Engineer: A tyrosine stands out from a strand of our target, large ribosomal subunit protein uL18, at the site covered by an 86-residue minibinder.

The target sequence is: MKPSPKKLYLQSRKRYFKGITGTSAKLRLSVFRSHKHIYAQLIDDEKAQTLAAASSLNQELRTKRINGLVPKEVAFCVGKNLGRVGANLGIKHAVFDRGNKPYHGRIQRLAEGAREAGLTF

The starting binder is: MKRKYRVNLVPFPYEDDEGKRRLAVFLVIYQPGRGMKSILIEVDEDNLEEIEESLKKLGGEKLLEAFRELLKDPYKIKTVEVEIED

The predicted pose of the binder on its target:
């Protein structure tokens, strides 16, 4: 779905509605999974504002991945990192937005990491 | 007809395996009352001009300037409101 880094695309005339909307009291935990990396954000959909973000591009996690940490466990760490940032901002409640991906694999592990760091969803 | 969009530019700065500083950027684009979409951009010296040209076409000078500000300070999420022609 997402374009390559060398090319932007614009889906003119298409509307995206992912079906899941967060609030200021219950932020949207949005997950995007590419082939090599996983990204997560805490988004206040009422203010149309991303408040926190984490990804597997993090240098510590890239080092762990090179040293053999499997992609699912990298995703778990991404979830923990996001949850820690959320906790520092006083965020406790979220709604999980897996997009159109099934709840398993890297996406499930990310959610488990975020819960271990204290997010409730 | 022109519509107003709110765009969050979410930076993910990192160092690649060779120690070179790199940047990935998520655009989270909101159209009030209708929904949102996301675009992932990997920034490279080789594609910077193409990215800037595409961003100018997407959201005009305001979006391009927000992106350029993000390149100068890639540790803060930027929010900009732009007009996009349907």
């Amino acid at each position: 779905m997402k374009p390559s880094p060398k090319k932007l695309y614009l889906q003119s005339r298409k509307r995206y509605f992912k079906g899941i909307t967060g609030t200021s009291a219950k932020l949207r935990l949005s997950v995007f999974r590419s082939h090599k990396h996983i990204y997560a954000q805490l988004i206040d959909d009422e203010k149309a504002q991303t408040l926190a973000a984490a990804s597997s591009l993090n240098q510590e996690l890239r080092t762990k991945r090179i040293n053999g940490l499997v992609p699912k466990e990298v995703a778990f760490c991404v979830g923990k990192n996001l949850g820690r940032v959320g906790a520092n901002l006083g965020i406790k409640h979220a709604v999980f937005d897996r997009g159109n991906k099934p709840y398993h694999g890297r996406i499930q592990r990310l959610a488990e990491g975020a819960r271990e760091a204290g997010l409730t969803f | 007809m022109k519509r107003k969009y709110r765009v969050n530019l979410v930076p993910f700065p990192y160092e690649d395996d060779e120690g070179k500083r790199r940047l990935a950027v998520f655009l989270v684009i909101y159209q009030p009352g209708r929904g949102m979409k996301s675009i992932l951009i990997e920034v490279d010296e080789d594609n910077l001009e193409e990215i800037e040209e595409s961003l100018k076409k997407l959201g005009g000078e305001k979006l391009l300037e927000a992106f350029r500000e993000l390149l100068k300070d890639p540790y803060k999420i930027k929010t900009v409101e732009v007009e996009i022609e349907d």

Analyst: That is the target's Tyr39. All the structures here are computed, and each effect on binding is judged by a model's score for the interface rather than measured.

Engineer: Each mutation goes into the parent sequence, meaning the best binder so far. What happens with methionine in place of Phe12, on the binder's first strand?

Analyst: The predicted effect is negative. Phenylalanine rests against the target's Tyr39, Ala53, Ala54 and Ser55, whereas methionine keeps only Tyr39, and the binder shifts. A broad, rigid ring probably covers this patch better than a flexible chain. Phe12 stays.

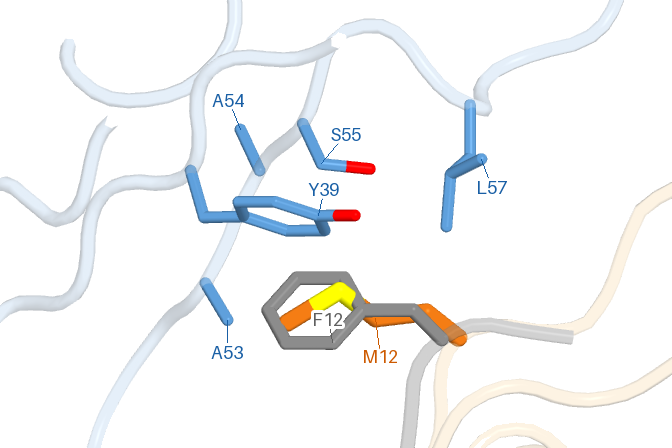
Methionine (orange) in place of binder Phe12 (gray), with target residues in blue, including Tyr39, Ala53, Ala54 and Ser55. The close-ups each come from a single predicted structure, whose polar contacts are dashed; only those that persist from model to model count as bonds in the text.

Engineer: And alanine in place of Tyr14, further along that strand?

Analyst: It is about level by the score, so the parent sequence stands. Alanine still meets the target's Leu57. The binder repositions, and the backbone of its Asp16 and Asp17 gains hydrogen bonds to target Arg62, which may offset losing the ring.

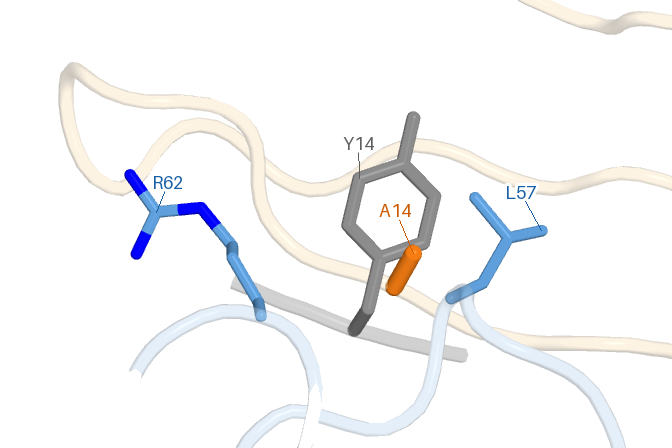
Alanine in place of binder Tyr14, with target Leu57 and Arg62.

Engineer: What about isoleucine in place of Phe12?

Analyst: This mutant is a poorer predicted binder and is set aside. It cannot be placed reliably on the target, so its contacts are unknown. Since methionine also falls short, hydrophobicity alone seems insufficient here.

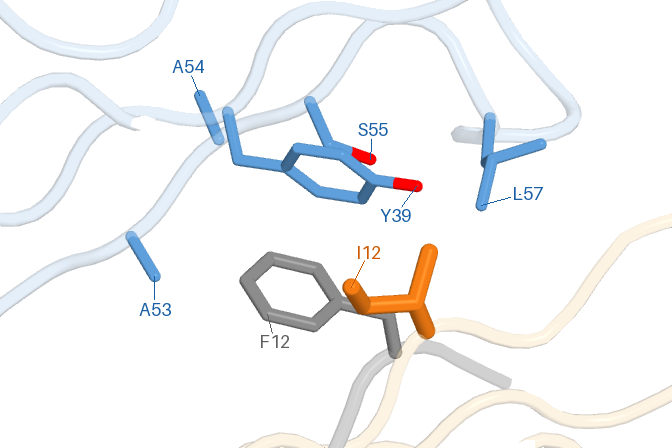
Isoleucine in place of binder Phe12, with target Tyr39, Ala53, Ala54 and Ser55.

Engineer: How does leucine in place of Arg6 fare, early in the first strand?

Analyst: The predicted effect is neutral, and Arg6 remains. Leucine keeps the contact with target Ala48 but cannot make arginine's hydrogen bond to the backbone of target Lys47. A new bond from binder Asn8 to the backbone of target Thr50 may compensate.

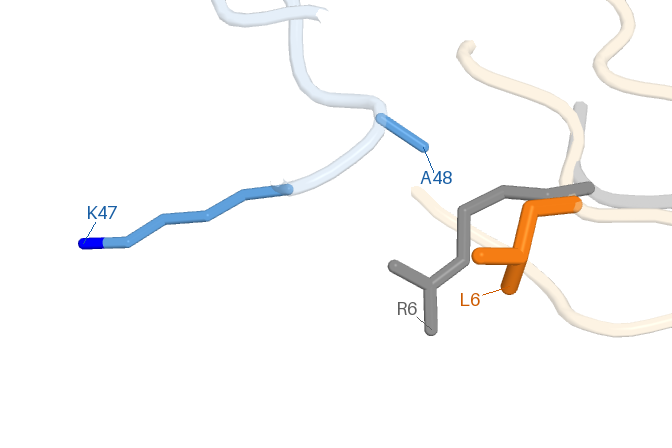
Leucine in place of binder Arg6, with target Lys47 and Ala48.

Engineer: On the binder's third strand, what does leucine in place of Glu42 do?

Analyst: It makes little difference by the score and is not kept. Glutamate only grazes the target's Tyr39, and leucine finds no lasting partner, so its greasy side chain apparently has nothing to add.

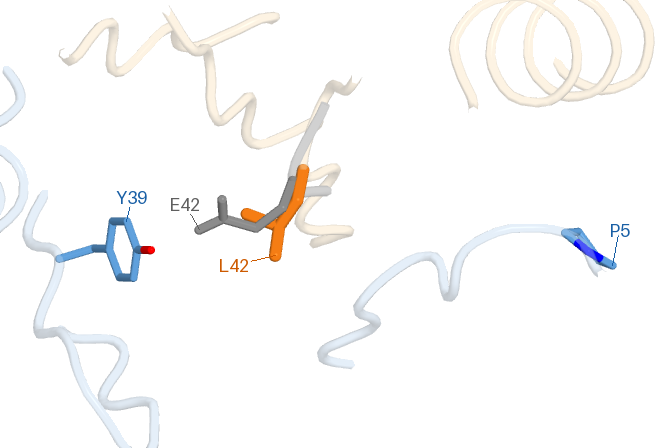
Leucine in place of binder Glu42, with target Pro5 and Tyr39.

Engineer: And glutamine in place of Val28, on the second strand?

Analyst: That mutant is inferior by the score, leaving the parent sequence unchanged. Valine hardly reaches the target's Gln41 and Thr50, while glutamine hydrogen-bonds to both. The binder also moves, so accommodating the longer side chain may cost more than those bonds return.

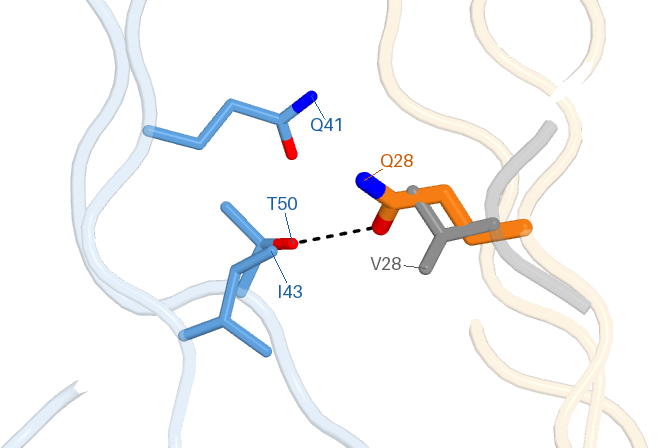
Glutamine in place of binder Val28, with target Gln41, Ile43 and Thr50.

Engineer: What about valine in place of Ala24, on the same strand?

Analyst: The predicted effect is positive, and this becomes the parent sequence. Alanine just brushes the target's Leu57, but valine nestles against both Leu57 and Tyr39. Its extra methyl groups plausibly fill a hydrophobic gap. Binder Asn8 also gains a hydrogen bond to the backbone of target Thr50.

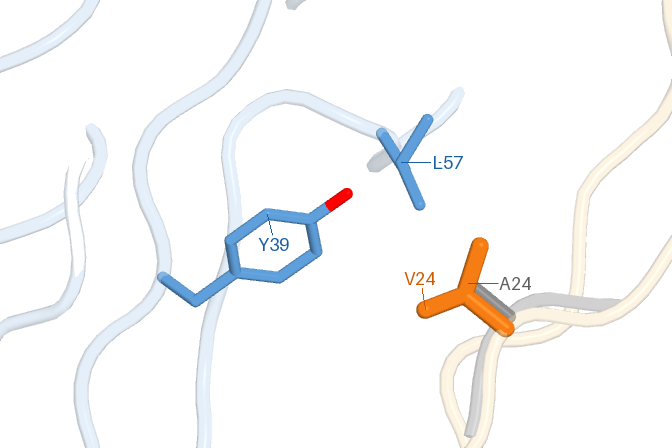
Valine in place of binder Ala24, with target Tyr39 and Leu57.

Engineer: With Val24 carried forward, how does glutamate in place of Val10 fare?

Analyst: It is a far poorer predicted binder and is dropped. This first-strand valine lies against the target's Gln41 and Thr50. Glutamate instead forms a salt bridge with target Arg28, the binder shifts, and its Arg6 and Asn8 lose their hydrogen bonds to the backbone of target Lys47 and Ala48. The charge pair seems a poor trade for the strand's seating.

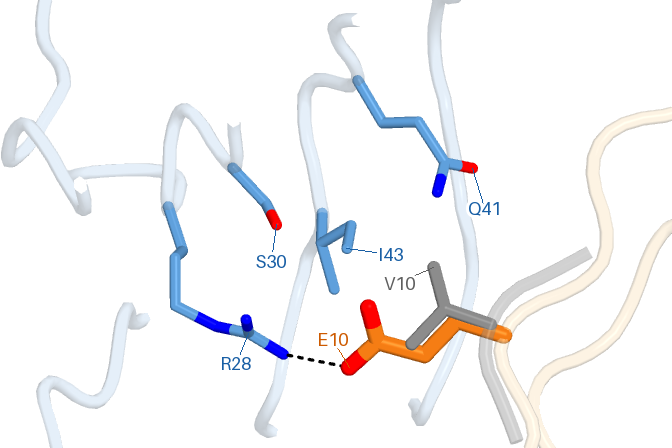
Glutamate in place of binder Val10, with the old binder laid onto the new pose, beside target Arg28, Ser30, Gln41 and Ile43.

Engineer: What does aspartate in place of Val28 give?

Analyst: A better predicted binder, which becomes the parent sequence. Valine's marginal contact gives way to a hydrogen bond with target Gln41. Binder Met36 also settles against target Ile43, although binder Asn8 loses its bond to target Thr50. Glutamine bonds here too, so aspartate's advantage probably lies in its shorter reach or its charge.

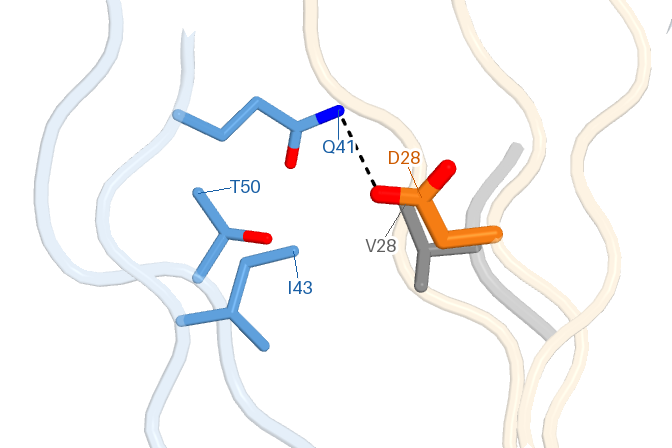
Aspartate in place of binder Val28, with target Gln41, Ile43 and Thr50.

Engineer: And glutamate in place of Val10, now alongside Val24 and Asp28?

Analyst: The predicted effect is strongly negative, so Val10 stays. Valine sits on target Gln41 and Thr50, while the mutant has no dependable placement to inspect. Both results suggest that this position tolerates a long, charged side chain badly.

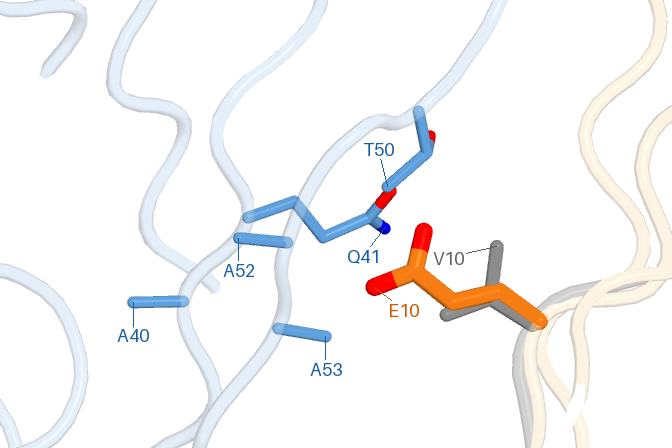
Glutamate in place of binder Val10, with the mutant laid onto the earlier design's pose, beside target Gln41, Thr50, Ala52 and Ala53.

Engineer: What happens with tyrosine in place of Lys37, on the third strand?

Analyst: Predicted binding is essentially unchanged, and the mutation is not adopted. Lysine has no consistent partner in this parent, while tyrosine leans on the target's Lys14 and Tyr16. The contacts do not explain why that brings no gain.

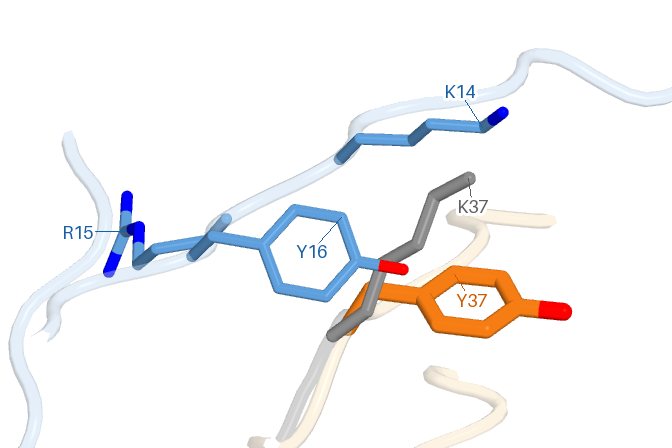
Tyrosine in place of binder Lys37, with target Lys14, Arg15 and Tyr16.

Engineer: And isoleucine in place of Lys37?

Analyst: It roughly ties with the parent sequence, which keeps its lysine. Neither side chain holds a contact with the target, and the position appears fairly indifferent to chemistry.

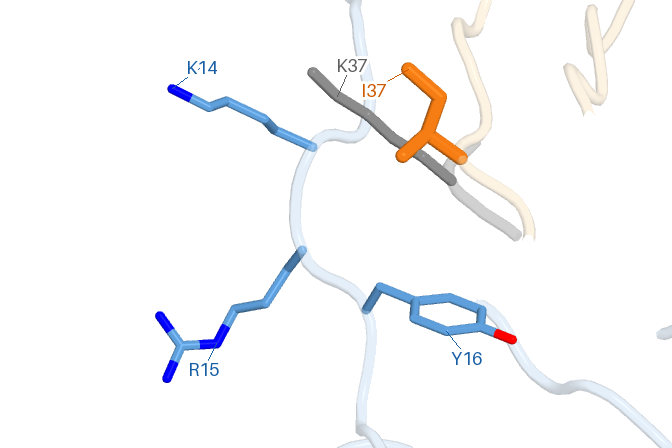
Isoleucine in place of binder Lys37, with target Lys14, Arg15 and Tyr16.

Engineer: Next door, what about valine in place of Met36?

Analyst: By the score it is inferior, so Met36 is retained. Methionine reaches the target's Ile43, whereas valine loses that contact and only skims target Tyr16 and Arg28. The short, branched side chain probably lacks the necessary reach.

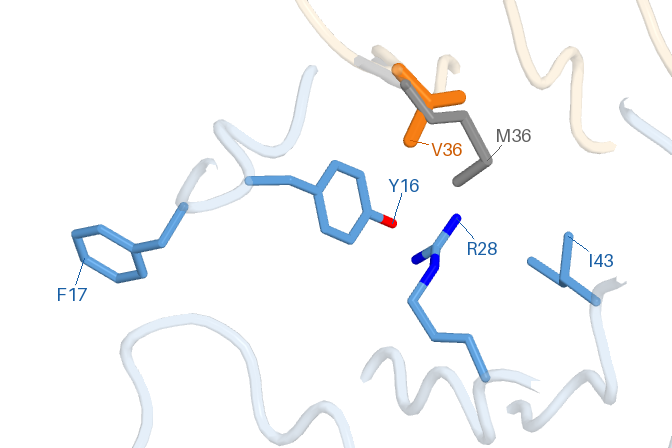
Valine in place of binder Met36, with target Tyr16, Phe17, Arg28 and Ile43.

Engineer: How does glycine in place of Tyr30 fare, on the second strand?

Analyst: This mutant is superior by the score and becomes the parent sequence. Tyrosine hydrogen-bonds to target Asp45 and lies against it and Ala48, while glycine scarcely meets Ala48. Binder Val10 also loses touch with target Gln41. In exchange, binder Asn8 contacts target Thr50 and regains the bond to its backbone, and binder Pro32 meets target Lys47. Removing the ring may let neighboring residues fit more closely, perhaps helped by glycine's flexibility.

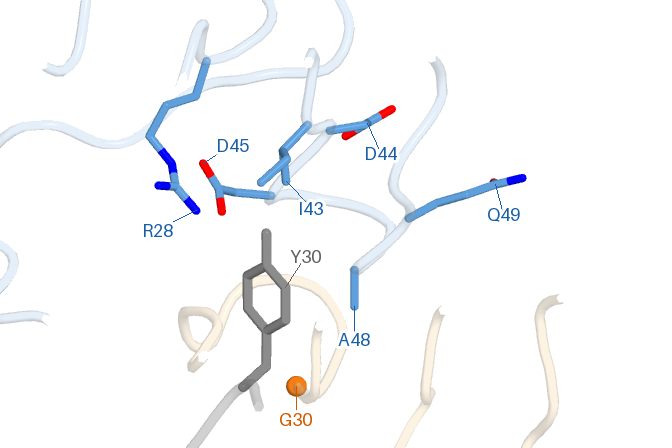
Glycine in place of binder Tyr30, with target Arg28, Ile43, Asp45 and Ala48.

Engineer: In the binder's first helix, what does glutamate in place of Lys57 do?

Analyst: The predicted effect is negligible, and Lys57 stays. Lysine has no stable target contact, and glutamate only just reaches target Lys6. The binder shifts and picks up contacts with target Pro5, Tyr9 and Ser12, without evident benefit.

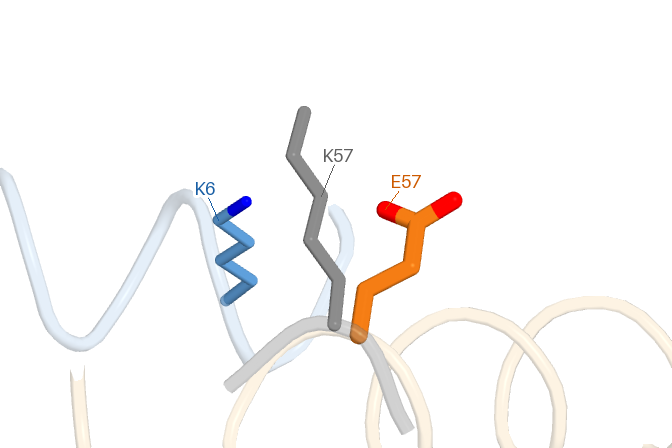
Glutamate in place of binder Lys57, with target Lys6.

Engineer: And arginine in place of Glu50, in the same helix?

Analyst: It is a comparable predicted binder, so the parent sequence stands. Glutamate touches the target's Leu8, and arginine gives that up without a replacement, suggesting that the contact matters little.

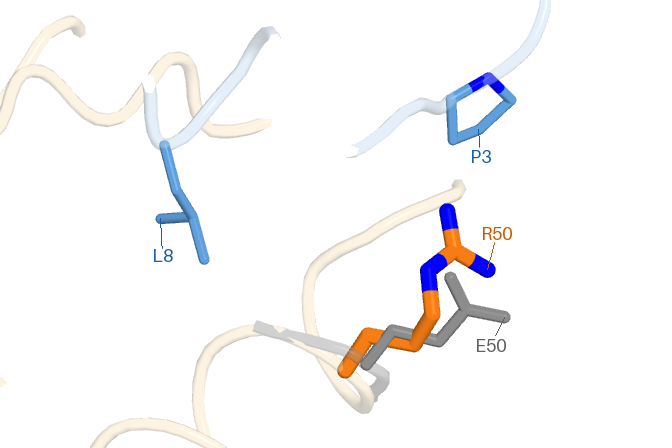
Arginine in place of binder Glu50, with target Pro3 and Leu8.

Engineer: Which design comes out best overall?

Analyst: The one with valine in place of Ala24, aspartate in place of Val28 and glycine in place of Tyr30. It is a far better predicted binder than the start, with a confidently modelled interface.

Its sequence is: MKRKYRVNLVPFPYEDDEGKRRLVVFLDIGQPGRGMKSILIEVDEDNLEEIEESLKKLGGEKLLEAFRELLKDPYKIKTVEVEIED

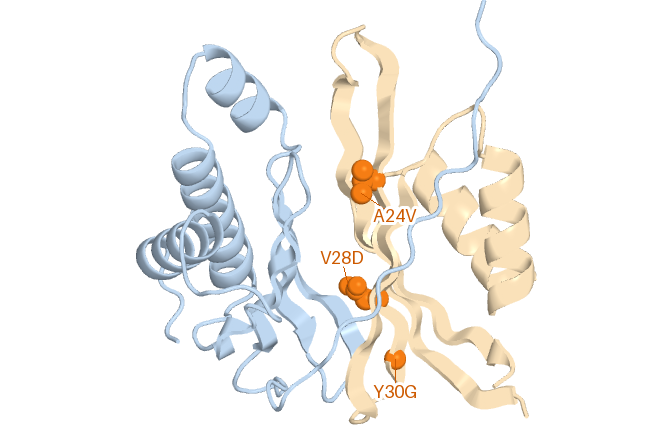
The whole final complex, with the target pale blue, the binder pale orange and the side chains that differ from the start as orange spheres.

Engineer: So what does this target want from a binder?

Analyst: The predictions favor a hydrophobic cluster around the target's Tyr39, with an aromatic ring at binder position 12 and valine at 24, which also reaches target Leu57. Binder Phe26 and Leu40 join that cluster, and binder Asp17 forms a salt bridge with target Arg62, though no mutant tests those residues.

Along the target's stretch from Lys47 to Thr50, they favor a well-seated first strand, with compact, uncharged Val10 and with Asn8 bonding to the target's backbone. Nearby on the binder, they prefer aspartate at 28, which bonds to target Gln41 and Thr50 in the final model, glycine over tyrosine at 30, and long methionine at 36.

They argue against glutamate at binder position 10 above all, and also against methionine or isoleucine at 12, glutamine at 28 and valine at 36. The mutations tried at 6, 14, 37, 42, 50 and 57 change little. A new hydrogen bond or salt bridge does not ensure better predicted binding here, and the ones that come with a displaced binder fare worse.